The starting design is a 63-residue helical minibinder that lays its third helix against an OmpR family DNA-binding response regulator from Niveibacterium, or possibly just one domain of that protein.

Target sequence: MAKRVLILDPDESIVVSLEFLLHRAGYTVLVADAASSLLDQIVNEAPDVVVLADEQRQGADGFELCRAVCAERPAPPVLMLASRARDADAAKARAVGAADFLAKPFPTRDFLERIARLASEVV

Starting binder: DIIEELKELVEKYYSPDDDIDVDEFDKLSLDDIKAYVFAKFLLDFGYNSPAMKELQEILAKIQ

Structure prediction before any mutation:
């Protein structure tokens, strides 16, 4: 069965672009409607990897969302996407439990390699 | 010839070793080619890059 990737990013062009790229690579892509539904979708859809932007709408904090996802049982691996390349943000991503971190823009080959690794680590 | 313009643009910003192959465009619809190139350029280079500006100039001709 195809591995499932759940995306939450408020930038619709990024979401559509990631969906296209992942679909071509053979993944099933799930898109979260809002930060408020993310945990419910994780429980209901059981994604193999979560792609989560640090910037969010509605006053949500992407790092705190990552912390909440990582507290789930089971907790899928989270790849955080950052709007800026800062060392402090990479450290913060690790501190909240993110399995990996990439700053936008990023090489699409690198993104796919990271997704493949995280998806293969699912128990 | 919009498809040829897109192929030339891809060849300008990517090498044969990259994960985008213009020879595969012959198997794709124009809409899929546009989506593929847009996704690669946006994710690889970002909104404000010279690459994205050139892409959007080509895409504007389709209207």
């Amino acid at each position: 069965m195809a591995k499932r990737v759940l995306i939450l990013d408020p930038d619709e062009s990024i979401v559509v672009s990631l969906e296209f790229l992942l679909h071509r690579a053979g993944y099933t892509v799930l898109v979260a409607d809002a930060a408020s539904s993310l945990l419910d979708q994780i429980v209901n859809e059981a994604p193999d990897v979560v792609v989560l932007a640090d910037e969010q709408r509605q006053g949500a904090d992407g790092f705190e969302l990552c912390r909440a996802v990582c507290a789930e049982r089971p907790a899928p691996p989270v790849l955080m996407l950052a709007s800026r390349a800062r060392d402090a943000d990479a450290a913060k991503a690790r501190a909240v439990g993110a399995a990996d971190f990439l700053a936008k823009p990023f090489p699409t080959r690198d993104f796919l390699e990271r997704i493949a690794r995280l998806a293969s680590e699912v128990v | 010839d919009i498809i040829e313009e897109l192929k030339e643009l891809v060849e300008k910003y990517y090498s044969p070793d990259d994960d985008i192959d213009v020879d595969e465009f012959d198997k794709l619809s124009l809409d899929d080619i546009k989506a593929y190139v847009f996704a690669k350029f946006l994710l690889d280079f970002g909104y404000n890059s010279p690459a994205m500006k050139e892409l959007q100039e080509i895409l504007a001709k389709i209207q």

The structures and outcomes here are all predictions, with no experimental affinity data behind them.

Along the binder's third helix, A35, Y36, A39, L42 and L43 lie against the target helix running from S13 to R24. Binder L43 also reaches target F106, while K40 and D44 hydrogen-bond to target T108. Around the edges, binder E24 forms a salt bridge with target R24, D17 and D18 engage target R109, and Y47 meets target D11. This design is the first baseline, and each round mutates the best design so far.

Round 1 is Y47A/Q63N. Y47, in a loop after the third helix, rests against target D11 and hydrogen-bonds to it, while the C-terminal Q63 has no lasting contact. The pair likely leaves complex formation about where it was, so the baseline stands. Neither new residue holds on to the target, though binder Y36 and A39 now reach target L21. The D11 bond seems dispensable, perhaps because water serves an exposed carboxylate about as well as a tyrosine hydroxyl does.

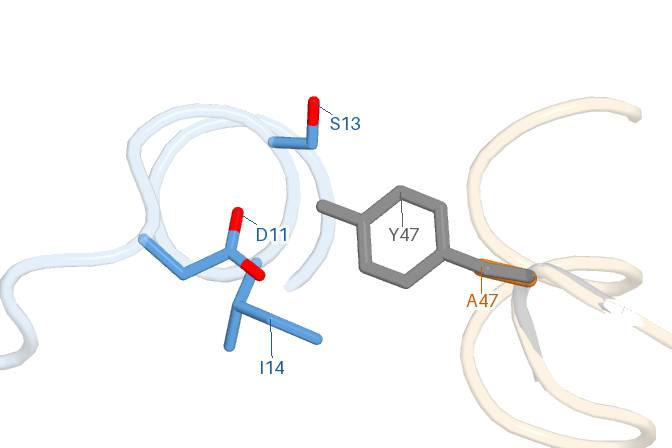
Y47A beside target D11, S13 and I14, with the old side chain gray, the new one orange and target residues blue, as in all the close-ups. Each close-up shows one of several predicted models, with close polar atoms joined by dashes; some don't hold up in repeat predictions, and the text doesn't count them.

Round 2 brings L28M/A35K. Loop residue L28 only grazes target R24, and A35, on the third helix, sits against target F20. With these mutations, binding is predicted to improve, and the variant becomes the baseline. M28 still just brushes R24, K35 lies on F20, and binder Y36 and A39 gain contact with target L21. Lysine's methylene chain could cover more of the aromatic ring than a methyl group does, but the two mutations are not separated. The L21 contacts also appeared in round 1 without a benefit, so they are unlikely to be the whole explanation.

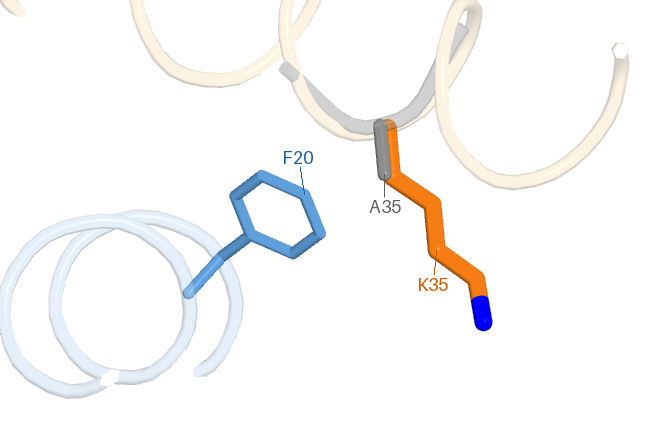
A35K next to target F20.

Round 3 tries L43V/D44T, neighbors on the third helix. In the baseline, L43 nestles among target I14, S17, L18, L21, F106 and T108 and makes a backbone hydrogen bond with F106. D44 bonds to both the backbone and side chain of target T108. Predicted affinity is sharply reduced. V43 keeps the backbone bond and touches L18, F106 and T108, but loses I14, S17 and L21, while T44 merely skims the target from P105 to T108. Valine is probably too short to fill the pocket, and threonine does not reproduce the carboxylate's bonds; either could be costly.

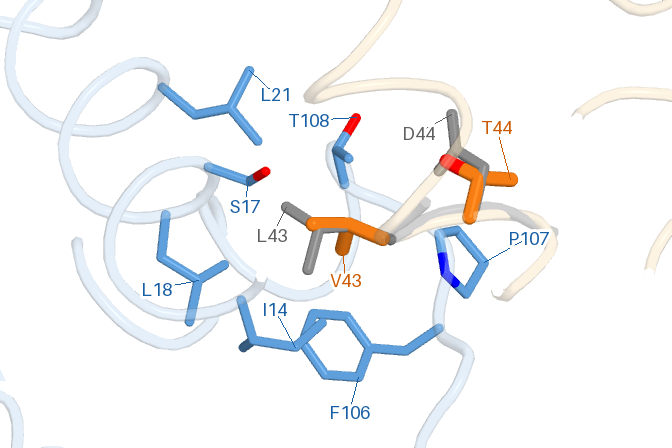
L43V/D44T among target I14, S17, L18, L21, F106, P107 and T108.

Round 4 is D19G/D44K. Loop residue D19 lightly touches target T108, R109 and L112, and D44 has its hydrogen bonds to T108. Compared with the baseline, this binder shows a large loss of predicted affinity. G19 only brushes R109. K44 lies on target P107 and makes a backbone bond with F106, and binder Y47 picks up target S13, but the bonds from position 44 to T108 are gone. A lysine amine cannot accept hydrogen bonds as aspartate does, which is a plausible cause, although glycine may also loosen the loop.

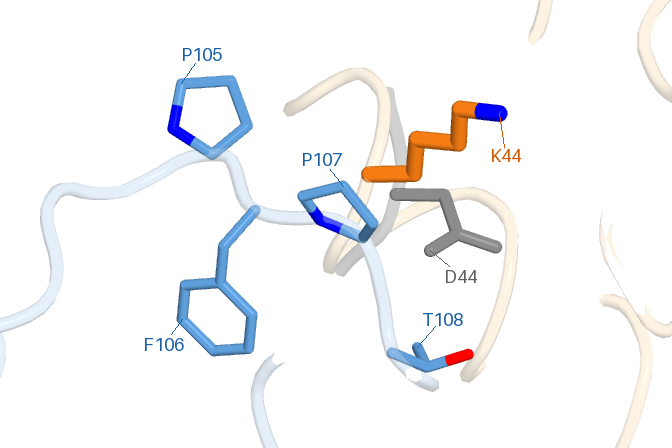
D44K beside target P105, F106, P107 and T108.

Round 5 combines A39N/D44L. A39 sits against target S17 and L21, a little over a turn before D44 and its bonds to T108. Modeling suggests that the binder loses much of its affinity. No reliable binding arrangement emerges, so there are no new contacts to read. Presumably asparagine crowds a polar amide into a space suited to a methyl group, while leucine offers T108 no side-chain acceptor.

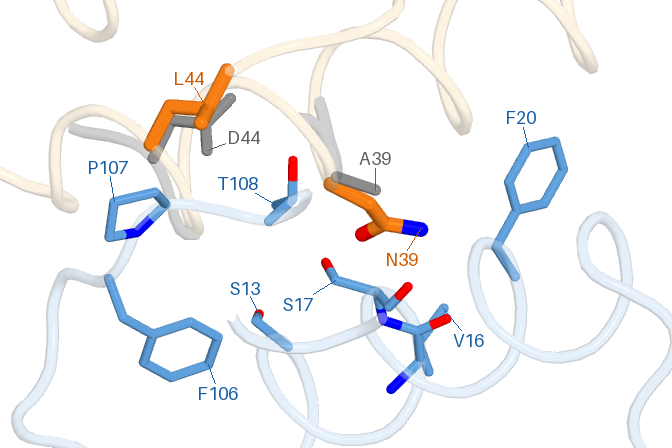
A39N/D44L laid onto the baseline's pose, with target S13, V16, S17, F20, F106, P107 and T108.

Round 6 makes F38Q/K40E, both on the third helix. F38 grazes target S13 and S17, while K40 lies against target L21 and T108 and hydrogen-bonds to the latter. The pair likely disfavors complex formation. Q38 just touches S17, and E40 still bonds to T108 but no longer reaches L21. Binder Y36 and A39 lose L21 too, and D44 loses one of its T108 bonds, though Y47 gains target S13. A second carboxylate near D44 may disturb its geometry, or the missing phenyl ring may have supported the helix.

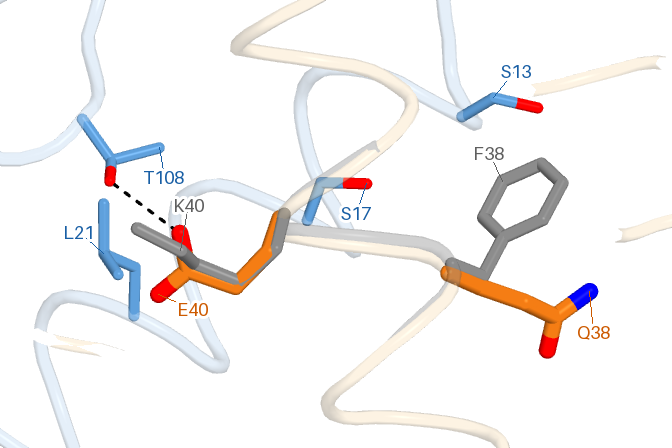
F38Q/K40E with target S13, S17, L21 and T108.

Round 7 is E24Y/F38N. E24, on the binder's second helix, pairs with target R24, and F38 has only its glancing contacts with target S13 and S17. Once these mutations go in, binding is expected to weaken greatly. Neither Y24 nor N38 keeps a stable contact, and binder Y36 and A39 again come off target L21. Losing the salt bridge is one likely cost. Both polar replacements of F38 also coincide with this retreat from L21, hinting that the ring helps position the helix, though neither is tested alone.

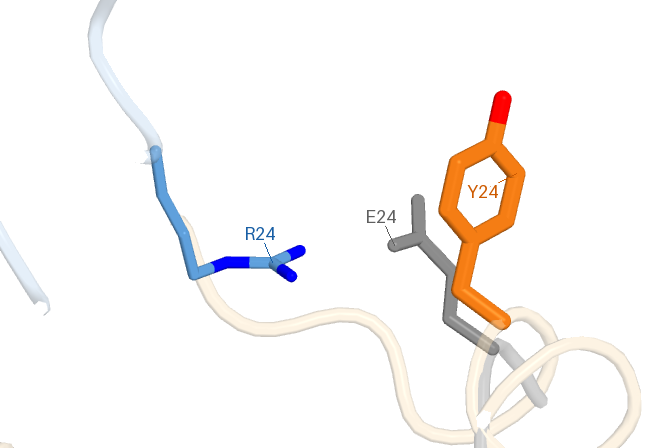
E24Y beside target R24.

Round 8 tests A39I/D44E, changing the small residue against target S17 and L21 together with the aspartate bonded to target T108. Affinity, as computed, falls steeply. The model finds no convincing way to seat the binder. Glutamate keeps the charge but carries it a methylene farther out, which may spoil the bonding geometry. Equally, the branched isoleucine may prop the helices apart. Since polar and nonpolar replacements of A39 both fare poorly, size is a reasonable suspect, but each comes with a change at D44.

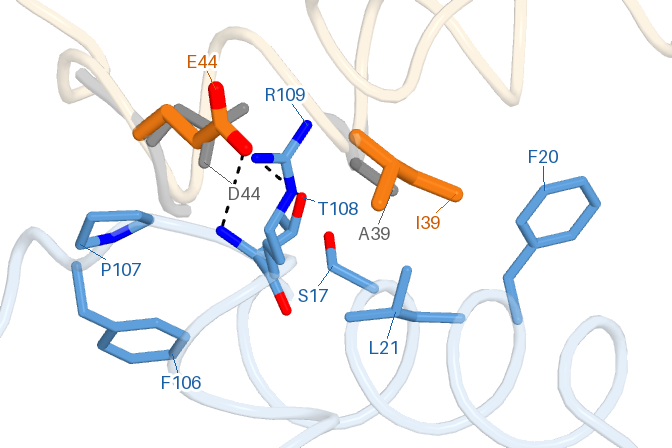
A39I/D44E with target S17, F20, L21, F106, P107, T108 and R109.

Round 9 introduces K40F/L43E. K40 touches target L21 and bonds to T108, and L43 occupies the adjacent pocket by target L18 and F106. Relative to the baseline, the variant shows a severe drop in modeled affinity. Its placement on the target is uncertain. Burying a carboxylate among hydrophobic side chains should be expensive, and phenylalanine at 40 adds bulk while giving up side-chain hydrogen bonding.

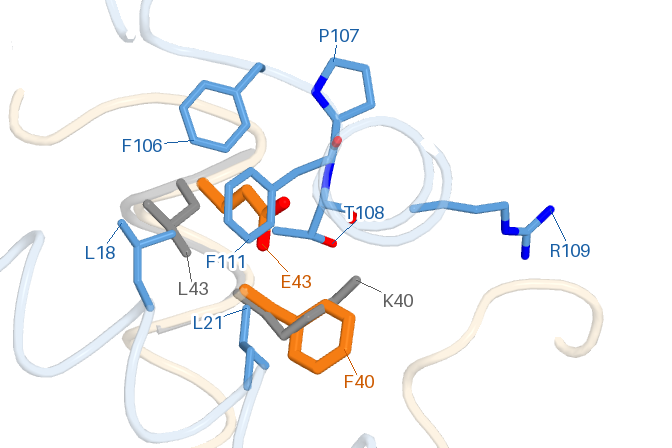
K40F/L43E superimposed on the baseline's pose, with target L18, L21, F106, P107, T108, R109 and F111.

Round 10 is D18E/K35Y. Loop residue D18, which forms a salt bridge with target R109 in the starting design, only brushes it in this baseline; K35 lies on target F20. The modeling indicates that the binder loses affinity. E18 remains marginal and Y35 still contacts F20, but the bridge from binder E24 to target R24 disappears, as do the contacts of Y36 and A39 with target L21. A rigid ring at 35 may shift the helix where a flexible chain can adapt, though D18E could contribute.

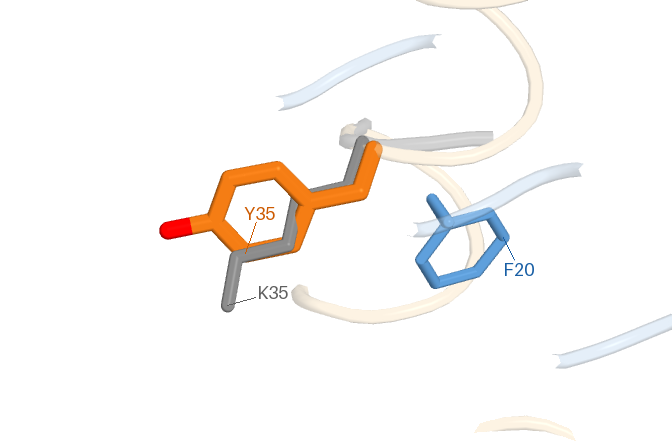
K35Y next to target F20.

Round 11 pairs L42R/L43Q. L42 covers target S13 and I14, right beside L43 in its pocket. These mutations likely disfavor complex formation strongly. No well-defined complex is predicted. Replacing both leucines with charged or polar groups would strip the hydrophobic cover from target I14 and L18, probably with little bonding to repay the cost of shedding water.

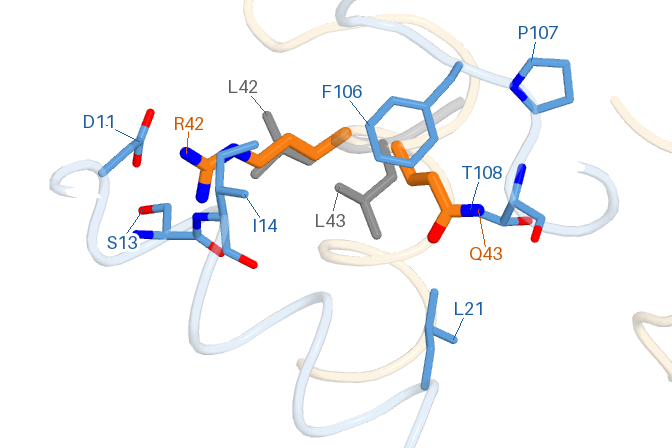
L42R/L43Q placed on the baseline's pose, with target D11, S13, I14, L21, F106, P107 and T108.

Round 12 is D32F/L43Q. D32, early in the third helix, has only a fleeting contact with target F20, whereas L43 is enclosed by target side chains. With this pair in place, binding is predicted to become far weaker. Again the binder has no dependable position. L43Q is common to this round and the previous one, making glutamine in the pocket the likelier culprit, although it is never isolated.

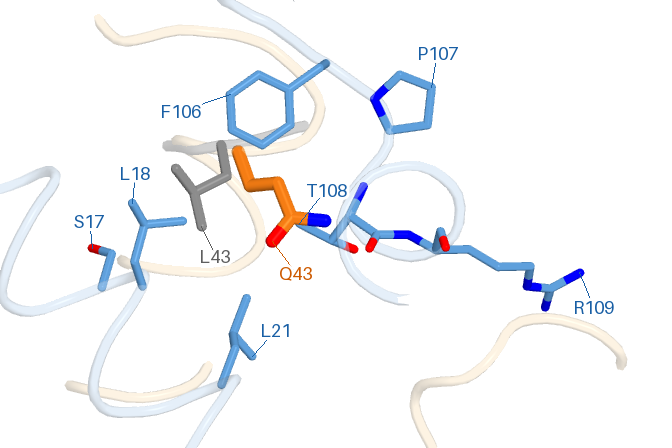
L43Q overlaid on the baseline's pose, with target S17, L18, L21, F106, P107, T108 and R109.

Round 13 tries L43F/F45H, changing the pocket leucine and a nearby helix residue that just grazes target P105. Expected affinity is greatly reduced. The prediction does not settle on a trustworthy complex. Phenylalanine is hydrophobic, but its broad, flat ring may not fit between target I14, L18 and F106. Histidine at 45 could also unsettle the binder's own packing.

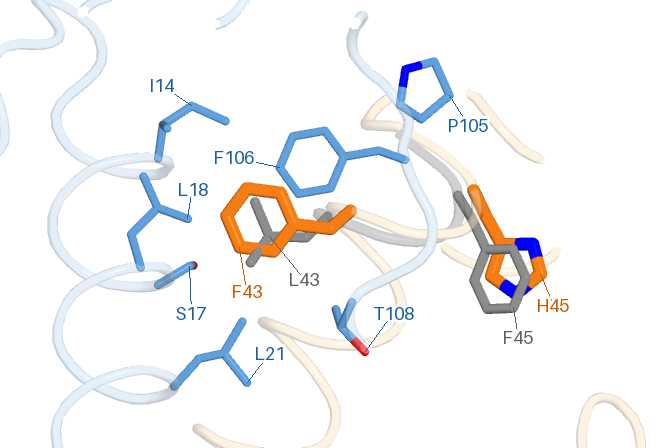
L43F/F45H with target I14, S17, L18, L21, P105, F106 and T108.

Round 14 makes E24W/L43M, at the salt bridge to target R24 and the pocket beside target L18. Against the baseline, this binder shows a major loss of predicted affinity. Here too the docking is unresolved, so contacts cannot explain the result. Methionine is usually a mild substitute for leucine, and the pocket may require leucine's branched shape. But tryptophan also removes the charge at 24, as tyrosine does in round 7, so the blame cannot be assigned.

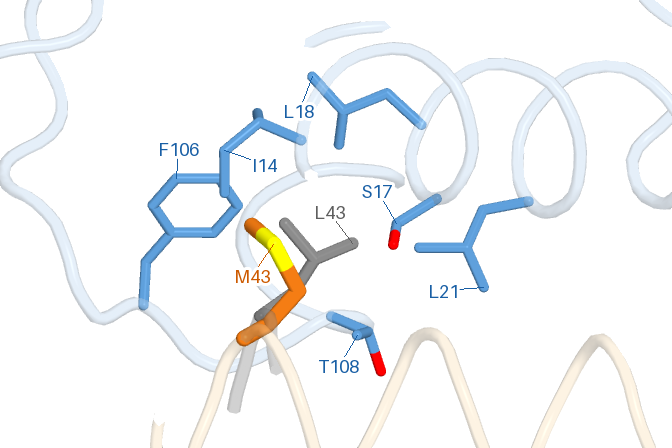
L43M among target I14, S17, L18, L21, F106 and T108.

Round 15 is D1S/K35M. The N-terminal D1 has no persistent target contact, and K35 rests on target F20. Modeling suggests that the binder gains affinity, and this variant becomes the baseline. S1 stays clear of the target, M35 spans target V16 as well as F20, and binder F38 now settles against target S13. Methionine offers a flexible chain like lysine's without the charged tip, which should suit this nonpolar patch. That makes K35M the more plausible contributor, though an indirect effect of D1S is not excluded.

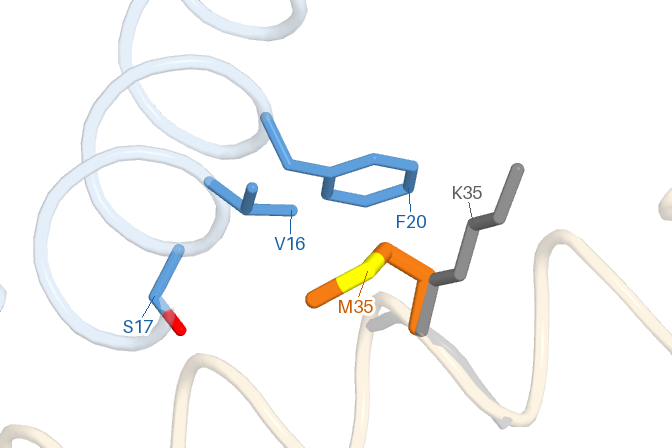
K35M with target V16, S17 and F20.

Round 16 introduces Y36Q/D44K. Y36, on the third helix, lies across target F20, L21 and R24, and D44 bonds to target T108. The combination likely disfavors complex formation by a wide margin, and the baseline is kept. Q36 retains only F20, while K44 hardly touches target P105 and F106. Also lost are the bridge from binder E24 to target R24, the A39 contact with L21 and the K40 bond to T108. The interface appears to loosen at both ends, consistent with giving up a broad aromatic surface and a hydrogen-bond acceptor together.

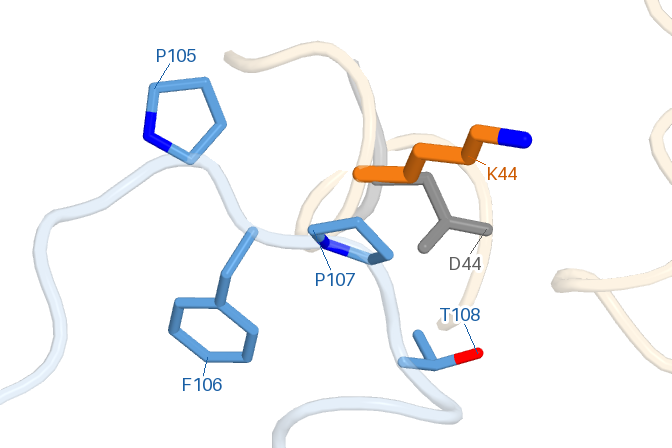
D44K alongside target P105, F106, P107 and T108.

The best design overall comes from round 15 and carries D1S/L28M/A35M relative to the start. It is predicted to bind better than the starting design, with a confidently modeled interface.

Final binder: SIIEELKELVEKYYSPDDDIDVDEFDKMSLDDIKMYVFAKFLLDFGYNSPAMKELQEILAKIQ

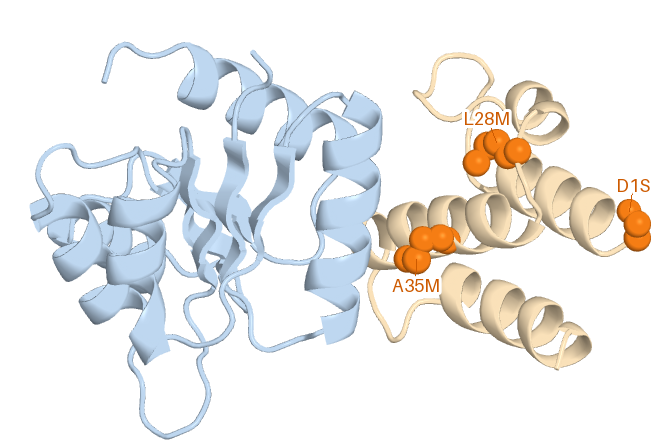
The whole final complex, with the target pale blue, the binder pale orange and side chains that differ from the start as orange spheres.

For this target, the predictions favor a helix with leucine at 43, filling the pocket formed by target I14, S17, L18, F106 and T108, and aspartate at 44, bonding to T108. Every variant that replaces either is predicted to bind far worse, even with conservative substitutions, though each carries a second mutation. Around that center, the models favor a small residue at 39, leucine at 42 over target I14, lysine at 40, and aromatic rings at 36 and 38. Position 35 is the clearest opportunity: a long, flexible side chain, with methionine the best tried, can cover target V16 and F20. At the rim, glutamate at 24 is worth keeping opposite target R24, while the bond from Y47 to target D11 appears optional. The predictions argue against polar or charged groups at 42 and 43, extra bulk at 39, an acid at 40, tyrosine at 35, and any change to the length or chemistry of the side chain at 44.